# Designing a minibinder against an Aha1-like domain

The target was the Activator of Hsp90 ATPase homologue 1/2-like C-terminal domain-containing protein from Bacteroidota.

Target sequence: MEFTLKTTLNAQAKDIYNAWISSEGHTKMTGGKATASNKIGGSFTAWNGYIQGENLVLEQDKRIVQSWRTSQFESHEEDSQVEVLLVEKGDSTELTLIHSKVPESGEHYIKGWDEHYFQPMKKYFTKN

Starting minibinder: GPEDRPMTAKEIVEFIKENPEYFGEEAVNSYPKLIQEFADMTKKEALKYLKENWEELAEKYGLR

Folding the sequences together gives this model.
Amino acid sequence: MEFTLKTTLNAQAKDIYNAWISSEGHTKMTGGKATASNKIGGSFTAWNGYIQGENLVLEQDKRIVQSWRTSQFESHEEDSQVEVLLVEKGDSTELTLIHSKVPESGEHYIKGWDEHYFQPMKKYFTKN
Amino acid sequence: GPEDRPMTAKEIVEFIKENPEYFGEEAVNSYPKLIQEFADMTKKEALKYLKENWEELAEKYGLR
């Protein structure tokens, strides 16, 4: 399964990018405890270890690709992939999230992205 | 084990699945927050906390 989600954030792409790939930034913008690396091949966790994966592609301020799985993945299920694209639109940034290789049981992740990422990120990222 | 140390995220998912009288199918929408709620707890502590705070937790996470 694959799906694409979009949201607009009142922040510059660099601020969103740097928050996503840092332990402190990811934790503050979501409210869930995260650990992160800013290096290709580096590991990350989010939401107290519920989510885990590795950085596959890092294009500064523009694109992040990560392998992605949760504690709900079966042991035989391969990692899914999350791609985050950031495009500045004036004083705001359009974030496009492409989640691919999602297990068939993973339809609930669509709502999960909105509740646990987009909504808290909209609150965290304010102008100035 | 999880009786003597805080549960991992995977053990919390198992805890949720083992207690279907509290956690229905819609709990999947709240797993990130539920895992955070039970972080730093042993399995025994989490069960006691759940029982003692059921009405608050059920409202907070939509567990009914």
């Amino acid at each position: 399964m694959e799906f694409t989600l979009k949201t607009t954030l009142n922040a510059q792409a660099k601020d969103i990018y740097n928050a996503w790939i840092s332990s402190e930034g990811h934790t503050k913008m979501t409210g869930g405890k995260a650990t992160a690396s800013n290096k290709i091949g580096g590991s990350f966790t989010a939401w107290n270890g519920y989510i885990q994966g590795e950085n596959l592609v890092l294009e500064q301020d523009k694109r992040i690709v990560q392998s992605w799985r949760t504690s709900q993945f079966e042991s035989h299920e391969e990692d899914s992939q999350v791609e985050v694209l950031l495009v500045e639109k004036g004083d705001s940034t359009e974030l496009t999230l492409i989640h691919s290789k999602v297990p068939e049981s993973g339809e609930h992740y669509i709502k999960g992205w909105d509740e646990h990422y987009f909504q808290p990120m909209k609150k965290y990222f304010t102008k100035n | 084990g999880p009786e003597d140390r805080p549960m991992t995220a995977k053990e919390i998912v198992e805890f949720i699945k083992e207690n279907p009288e509290y956690f229905g199918e819609e709990a999947v929408n709240s797993y990130p927050k539920l895992i955070q709620e039970f972080a730093d707890m042993t399995k025994k502590e989490a069960l006691k906390y759940l029982k003692e705070n059921w009405e608050e937790l059920a409202e907070k996470y939509g567990l009914r």

All structures and binding effects described here came from computation, not from experiment.

## Round 1: K10→G and K33→E

The binder substitutions K10→G and K33→E gave a far poorer predicted binder than the starting design, which remained the incumbent. Binder K10 had grazed target S71, and binder K33 had rested against target W47 and H116. The variant could not be placed reliably, so its contacts offered no explanation.

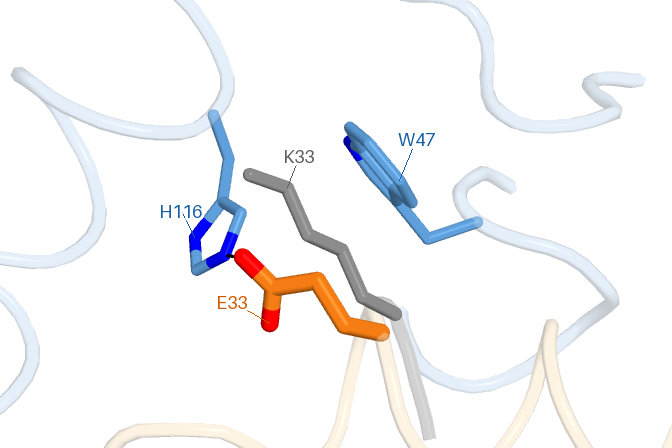
K33→E beside target W47 and H116, with the old side chain in gray, the new one in orange and target residues in blue. Dashes in these pictures mark polar contacts in a single prediction; a bond that most other predictions lack is treated as absent in the text.

## Round 2: V28→I and Q36→L

This pair underperformed in silico and was dropped. In the binder's second helix, I28 met target H108 just as valine had. Q36 had hydrogen-bonded to target N48 and the backbone of target G31 and K33, whereas leucine, whose side chain cannot form such bonds, only brushed G31 and N48. Binder K33 also lost touch with target W47.

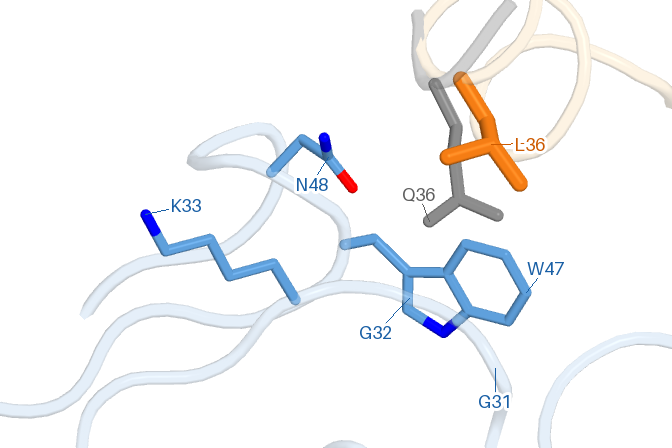
Q36→L with target G31, G32, K33, W47 and N48.

## Round 3: V28→I and Y31→M

Together, V28→I and Y31→M made a better predicted binder, which became the incumbent. The partners stayed the same: target H108 for position 28, and target Y50 and Q72 for position 31. Flexible methionine may have fitted more easily than a rigid ring, though neither substitution was isolated. The result also pointed to Q36→L as the likelier liability in round 2.

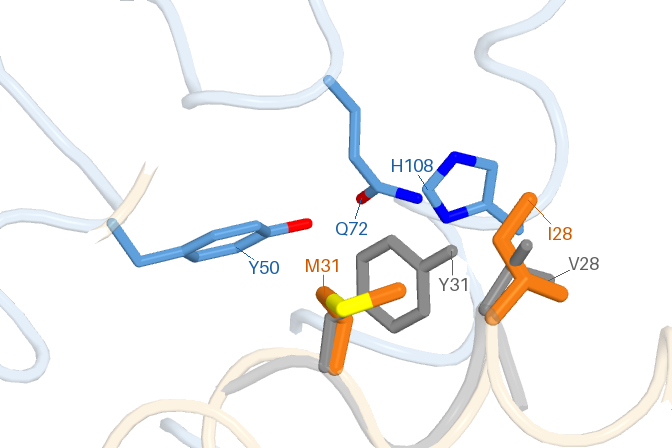
Y31→M and V28→I with target Y50, Q72 and H108.

## Round 4: P32→R

On its own, P32→R underperformed badly in silico and was rejected. The proline, in the second helix, had nestled among target W47, Y50 and H116. No dependable complex emerged with arginine, suggesting that this aromatic hollow suited a compact, nonpolar side chain better than a long, charged one.

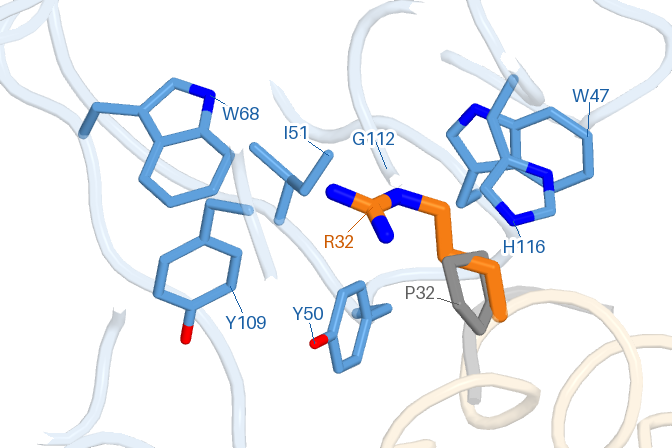
P32→R amid target residues including W47, Y50 and H116.

## Round 5: K33→E and A39→S

These substitutions were expected to hurt binding severely, and the incumbent stayed. Binder E33 gained a hydrogen bond to target H116 but gave up lysine's contact with W47. In the binder's loop, S39 only skimmed target N48, against which alanine had sat. Binder Q36 also lost its contact with W47 and its bond to the target K33 backbone, so the new hydrogen bond came with several losses.

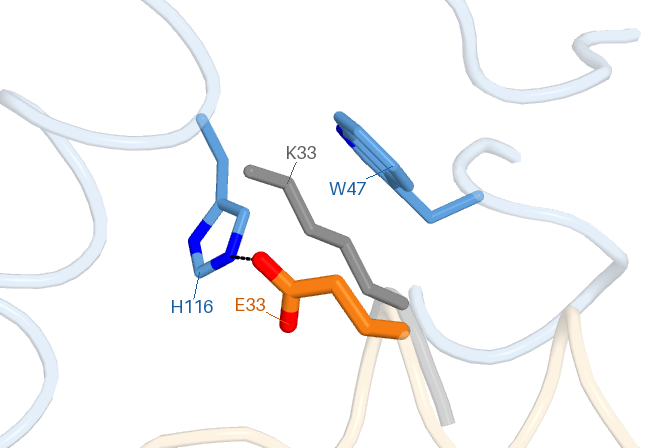
K33→E next to target W47 and H116.

## Round 6: N29→F and S30→A

The design carrying N29→F and S30→A outperformed the incumbent in silico and replaced it. F29 kept the backbone hydrogen bond to target H116 and added contacts with H108 and K111, helical residues whose ring and long carbon chain can accommodate an aromatic neighbor. Position 30 had no lasting target contact before or after. Phenylalanine was thus the more plausible contributor, although alanine may have steadied the helix.

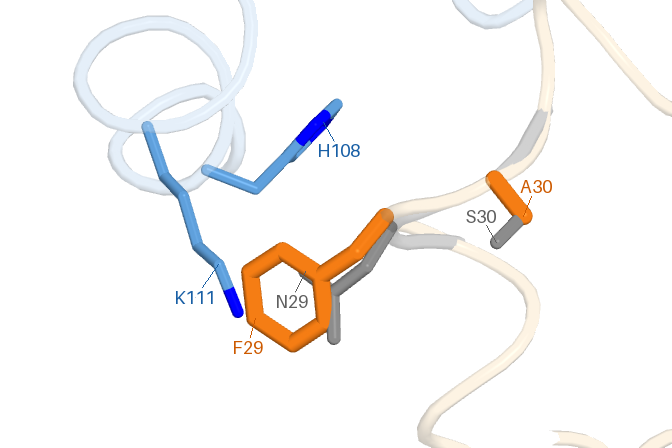
N29→F and S30→A with target H108 and K111.

## Round 7: I28→Y and Q36→W

A much poorer predicted binder resulted from I28→Y with Q36→W, and both were discarded. I28 had lain against target H108, while Q36 had bonded to the backbone of target G31 and K33 and leaned on W47 and N48. The variant's placement was uncertain, and either bulky ring might have crowded the interface.

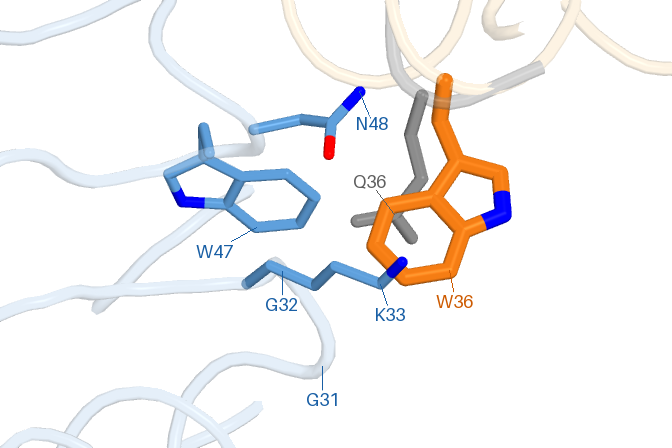
Q36→W with target G31, G32, K33, W47 and N48.

## Round 8: A39→V

A39→V left predicted binding about the same and was not adopted. In the incumbent, this loop alanine made only glancing contact with target N48, and valine did likewise. Binder Q36 lost its bond to the target K33 backbone, so that bond alone did not appear decisive.

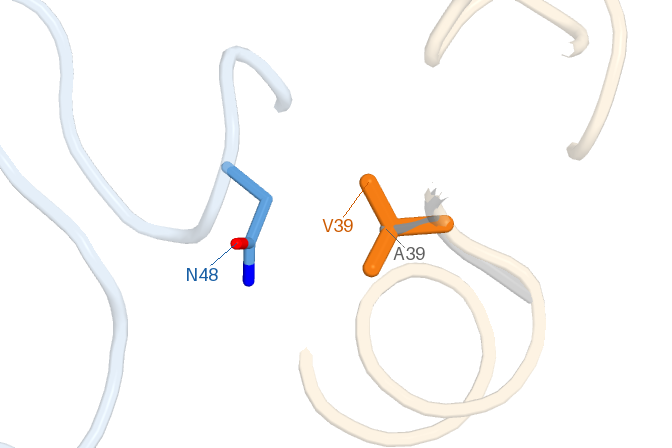
A39→V beside target N48.

## Round 9: V13→A and K33→E

This combination underperformed by a wide margin in silico and was set aside. In the first helix, V13 had covered target S71 and Q72, but the shorter alanine scarcely reached S71. Binder E33 again gained a bond to target H116 while losing W47, and F29 lost its backbone bond to H116. Either substitution could have contributed.

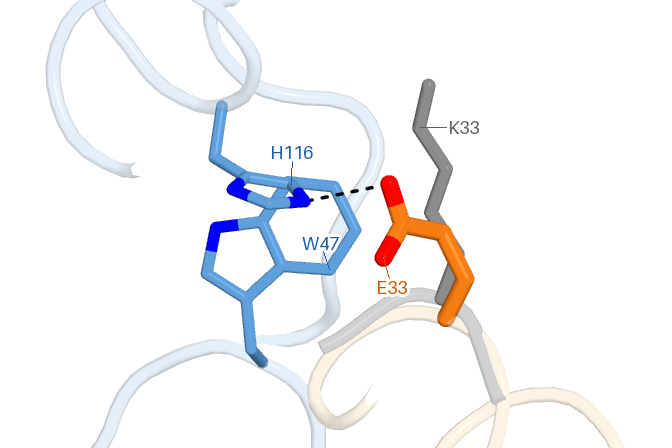
K33→E alongside target W47 and H116.

## Round 10: M31→N and K33→Y

M31→N with K33→Y was expected to hurt greatly, so neither was kept. Binder M31 had touched target Y50 and Q72, and binder K33 had touched W47 and H116. With no trustworthy arrangement for the variant, the loss of flexible carbon chains beside target rings was only a possible explanation.

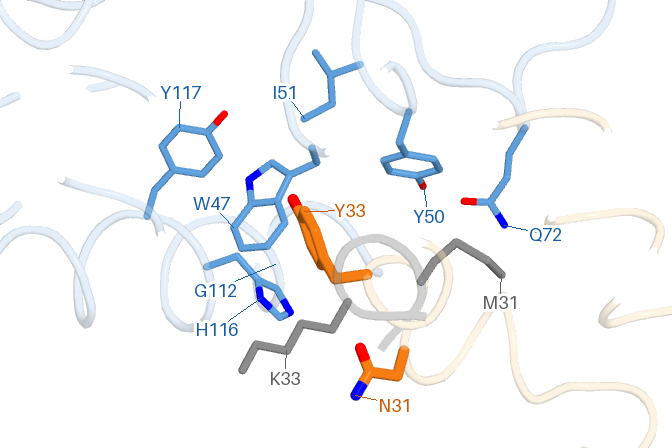
K33→Y and M31→N with target residues including W47, Y50, Q72 and H116.

## Round 11: A9→V

The single substitution A9→V yielded a far poorer predicted binder and was rejected. Alanine in the first helix had sat against target G49, and valine reached Y50 as well. However, binder V13 lost target S71 and Q72, and F29 lost its backbone bond to H116. The branched side chain probably acted as a wedge where the two proteins approached closely.

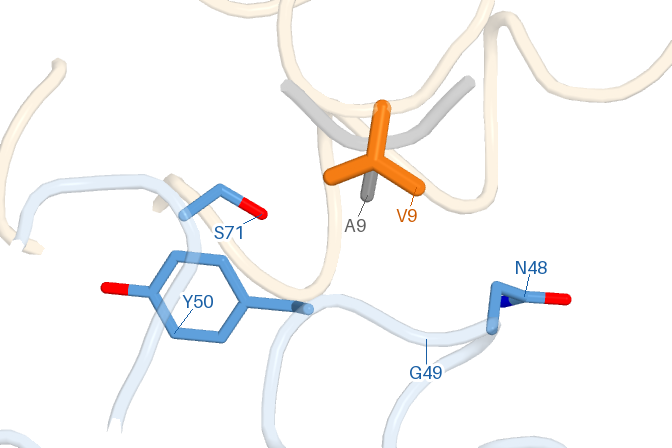
A9→V with target N48, G49, Y50 and S71.

## Round 12: A9→F and A39→N

In silico, this pair underperformed heavily, leaving the incumbent in place. The two alanines had been against target G49 and at the edge of N48, respectively, and the variant found no convincing position on the target. Crowding by F9 would fit round 11, but an effect of N39 could not be excluded.

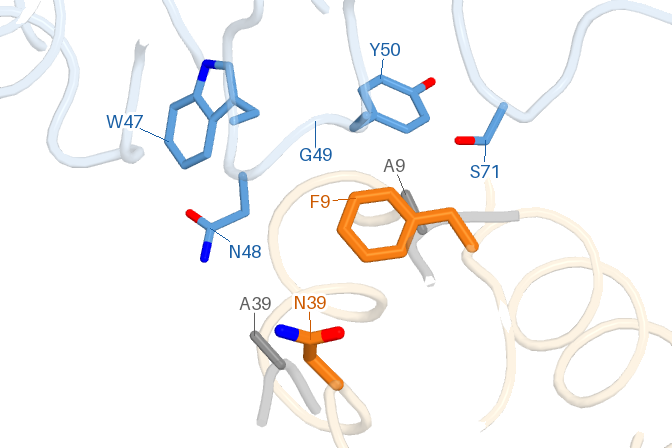
A9→F and A39→N with target W47, N48, G49, Y50 and S71.

## Round 13: Q36→E and A39→V

Q36→E with A39→V made a poorer predicted binder and was not retained. E36 lost the bonds to the target G31 and K33 backbone and only grazed G31, W47 and N48, while position 39 still just brushed N48. Since A39→V alone had been neutral, glutamate was the likely cause. Unlike glutamine, its charged side chain cannot donate hydrogen bonds to backbone carbonyls.

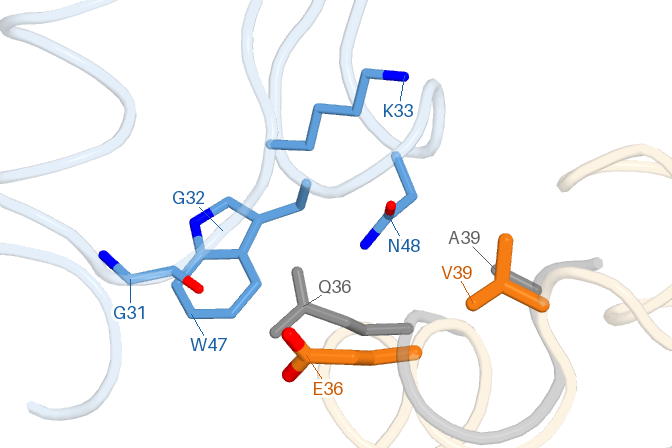
Q36→E and A39→V with target G31, G32, K33, W47 and N48.

## Round 14: K10→E and K33→M

These two substitutions were expected to hurt, and the incumbent was kept. Binder E10 touched target S71 more fully than lysine had, and M33 preserved the contacts with target W47 and H116. The contacts therefore did not explain the decline, though removing two positive charges and adding a negative one may have mattered.

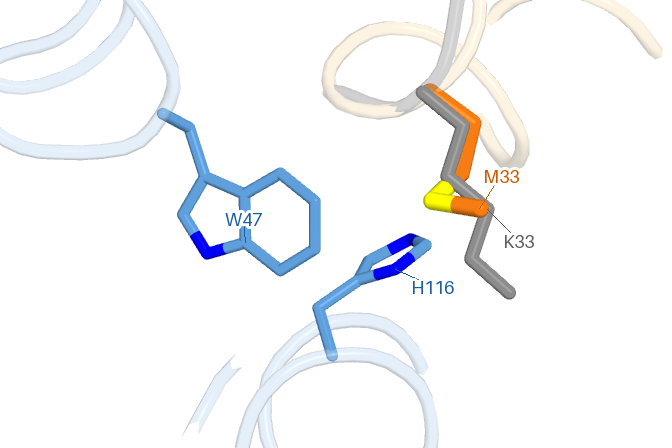
K33→M beside target W47 and H116.

## Round 15: A9→R and I35→A

The variant with A9→R and I35→A was a much poorer predicted binder and was abandoned. A9 had faced target G49, and I35, in the second helix, had pressed against Y50. The new complex was too uncertain to interpret. Arginine may have been too large, alanine too small, or both.

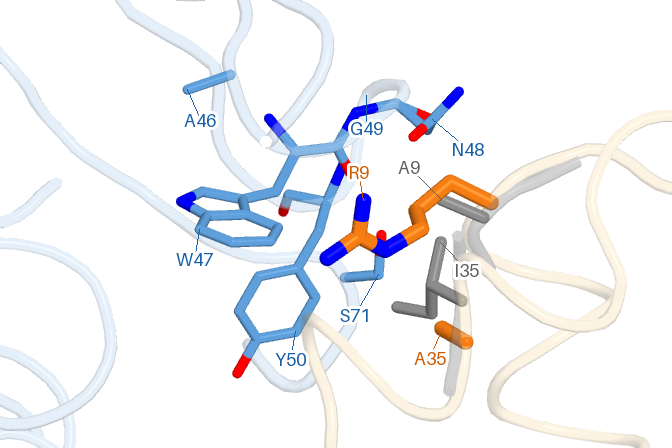
A9→R and I35→A, with the variant laid onto the earlier design's pose, near target W47, N48, G49, Y50 and S71.

## Round 16: I35→V

By itself, I35→V strongly outperformed the incumbent in silico and took its place. Valine kept the contact with target Y50, while binder V13 newly reached Y50 and binder Q36 reached target G32. Trimming one carbon apparently let both helices settle closer to the target without giving up nonpolar contact.

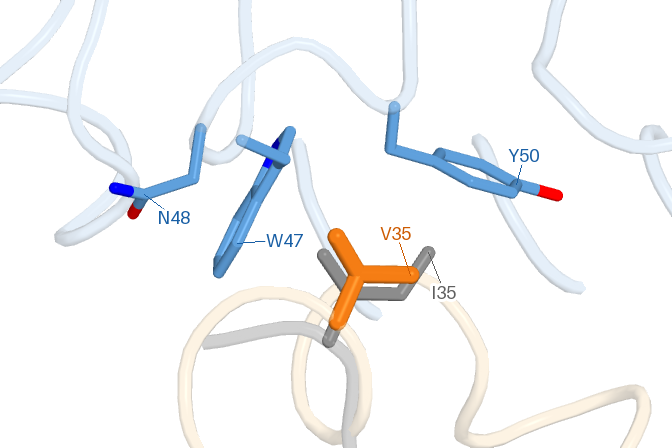
I35→V with target W47, N48 and Y50.

## The resulting design

The best design overall carried V28→I, N29→F, S30→A, Y31→M and I35→V. It was a far better predicted binder than the starting design, and its interface was modelled with confidence.

Final minibinder: GPEDRPMTAKEIVEFIKENPEYFGEEAIFAMPKLVQEFADMTKKEALKYLKENWEELAEKYGLR

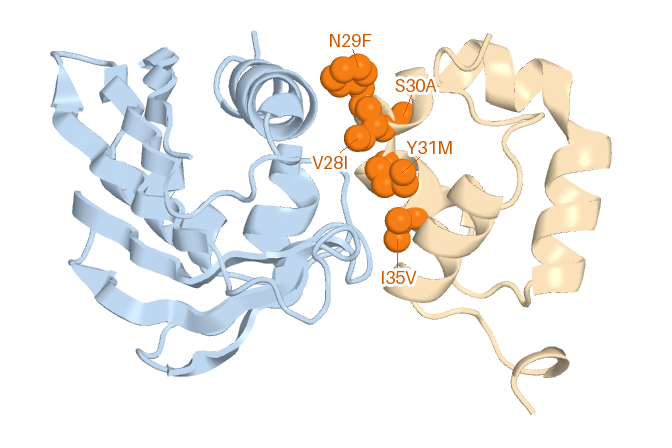
The whole final complex, with the target in pale blue, the binder in pale orange and the side chains that differ from the start as orange spheres.

## What this target wants from a binder

The predictions favored modest nonpolar side chains around the target's aromatic residues. Binder V13, M31, P32 and V35 gathered around target Y50, with P32 also meeting W47 and H116. Valine in place of isoleucine at 35 gave the clearest single gain, while binder position 9 did best as alanine opposite target G49. Near target H108 and K111, the favored design offered I28 and an aromatic F29, each introduced alongside another substitution.

Among polar residues, the predictions favored glutamine at binder position 36, where it bonded to the target's loop backbone, and lysine at binder position 33, against target W47 and H116. Every variant that replaced either fared worse, although each carried a second substitution. Position 39 was peripheral and tolerated valine.

The predictions argued against extra bulk at binder position 9, arginine at 32 and glutamate at 33 or 36. A new contact was a poor bargain when it came with the loss of established ones elsewhere.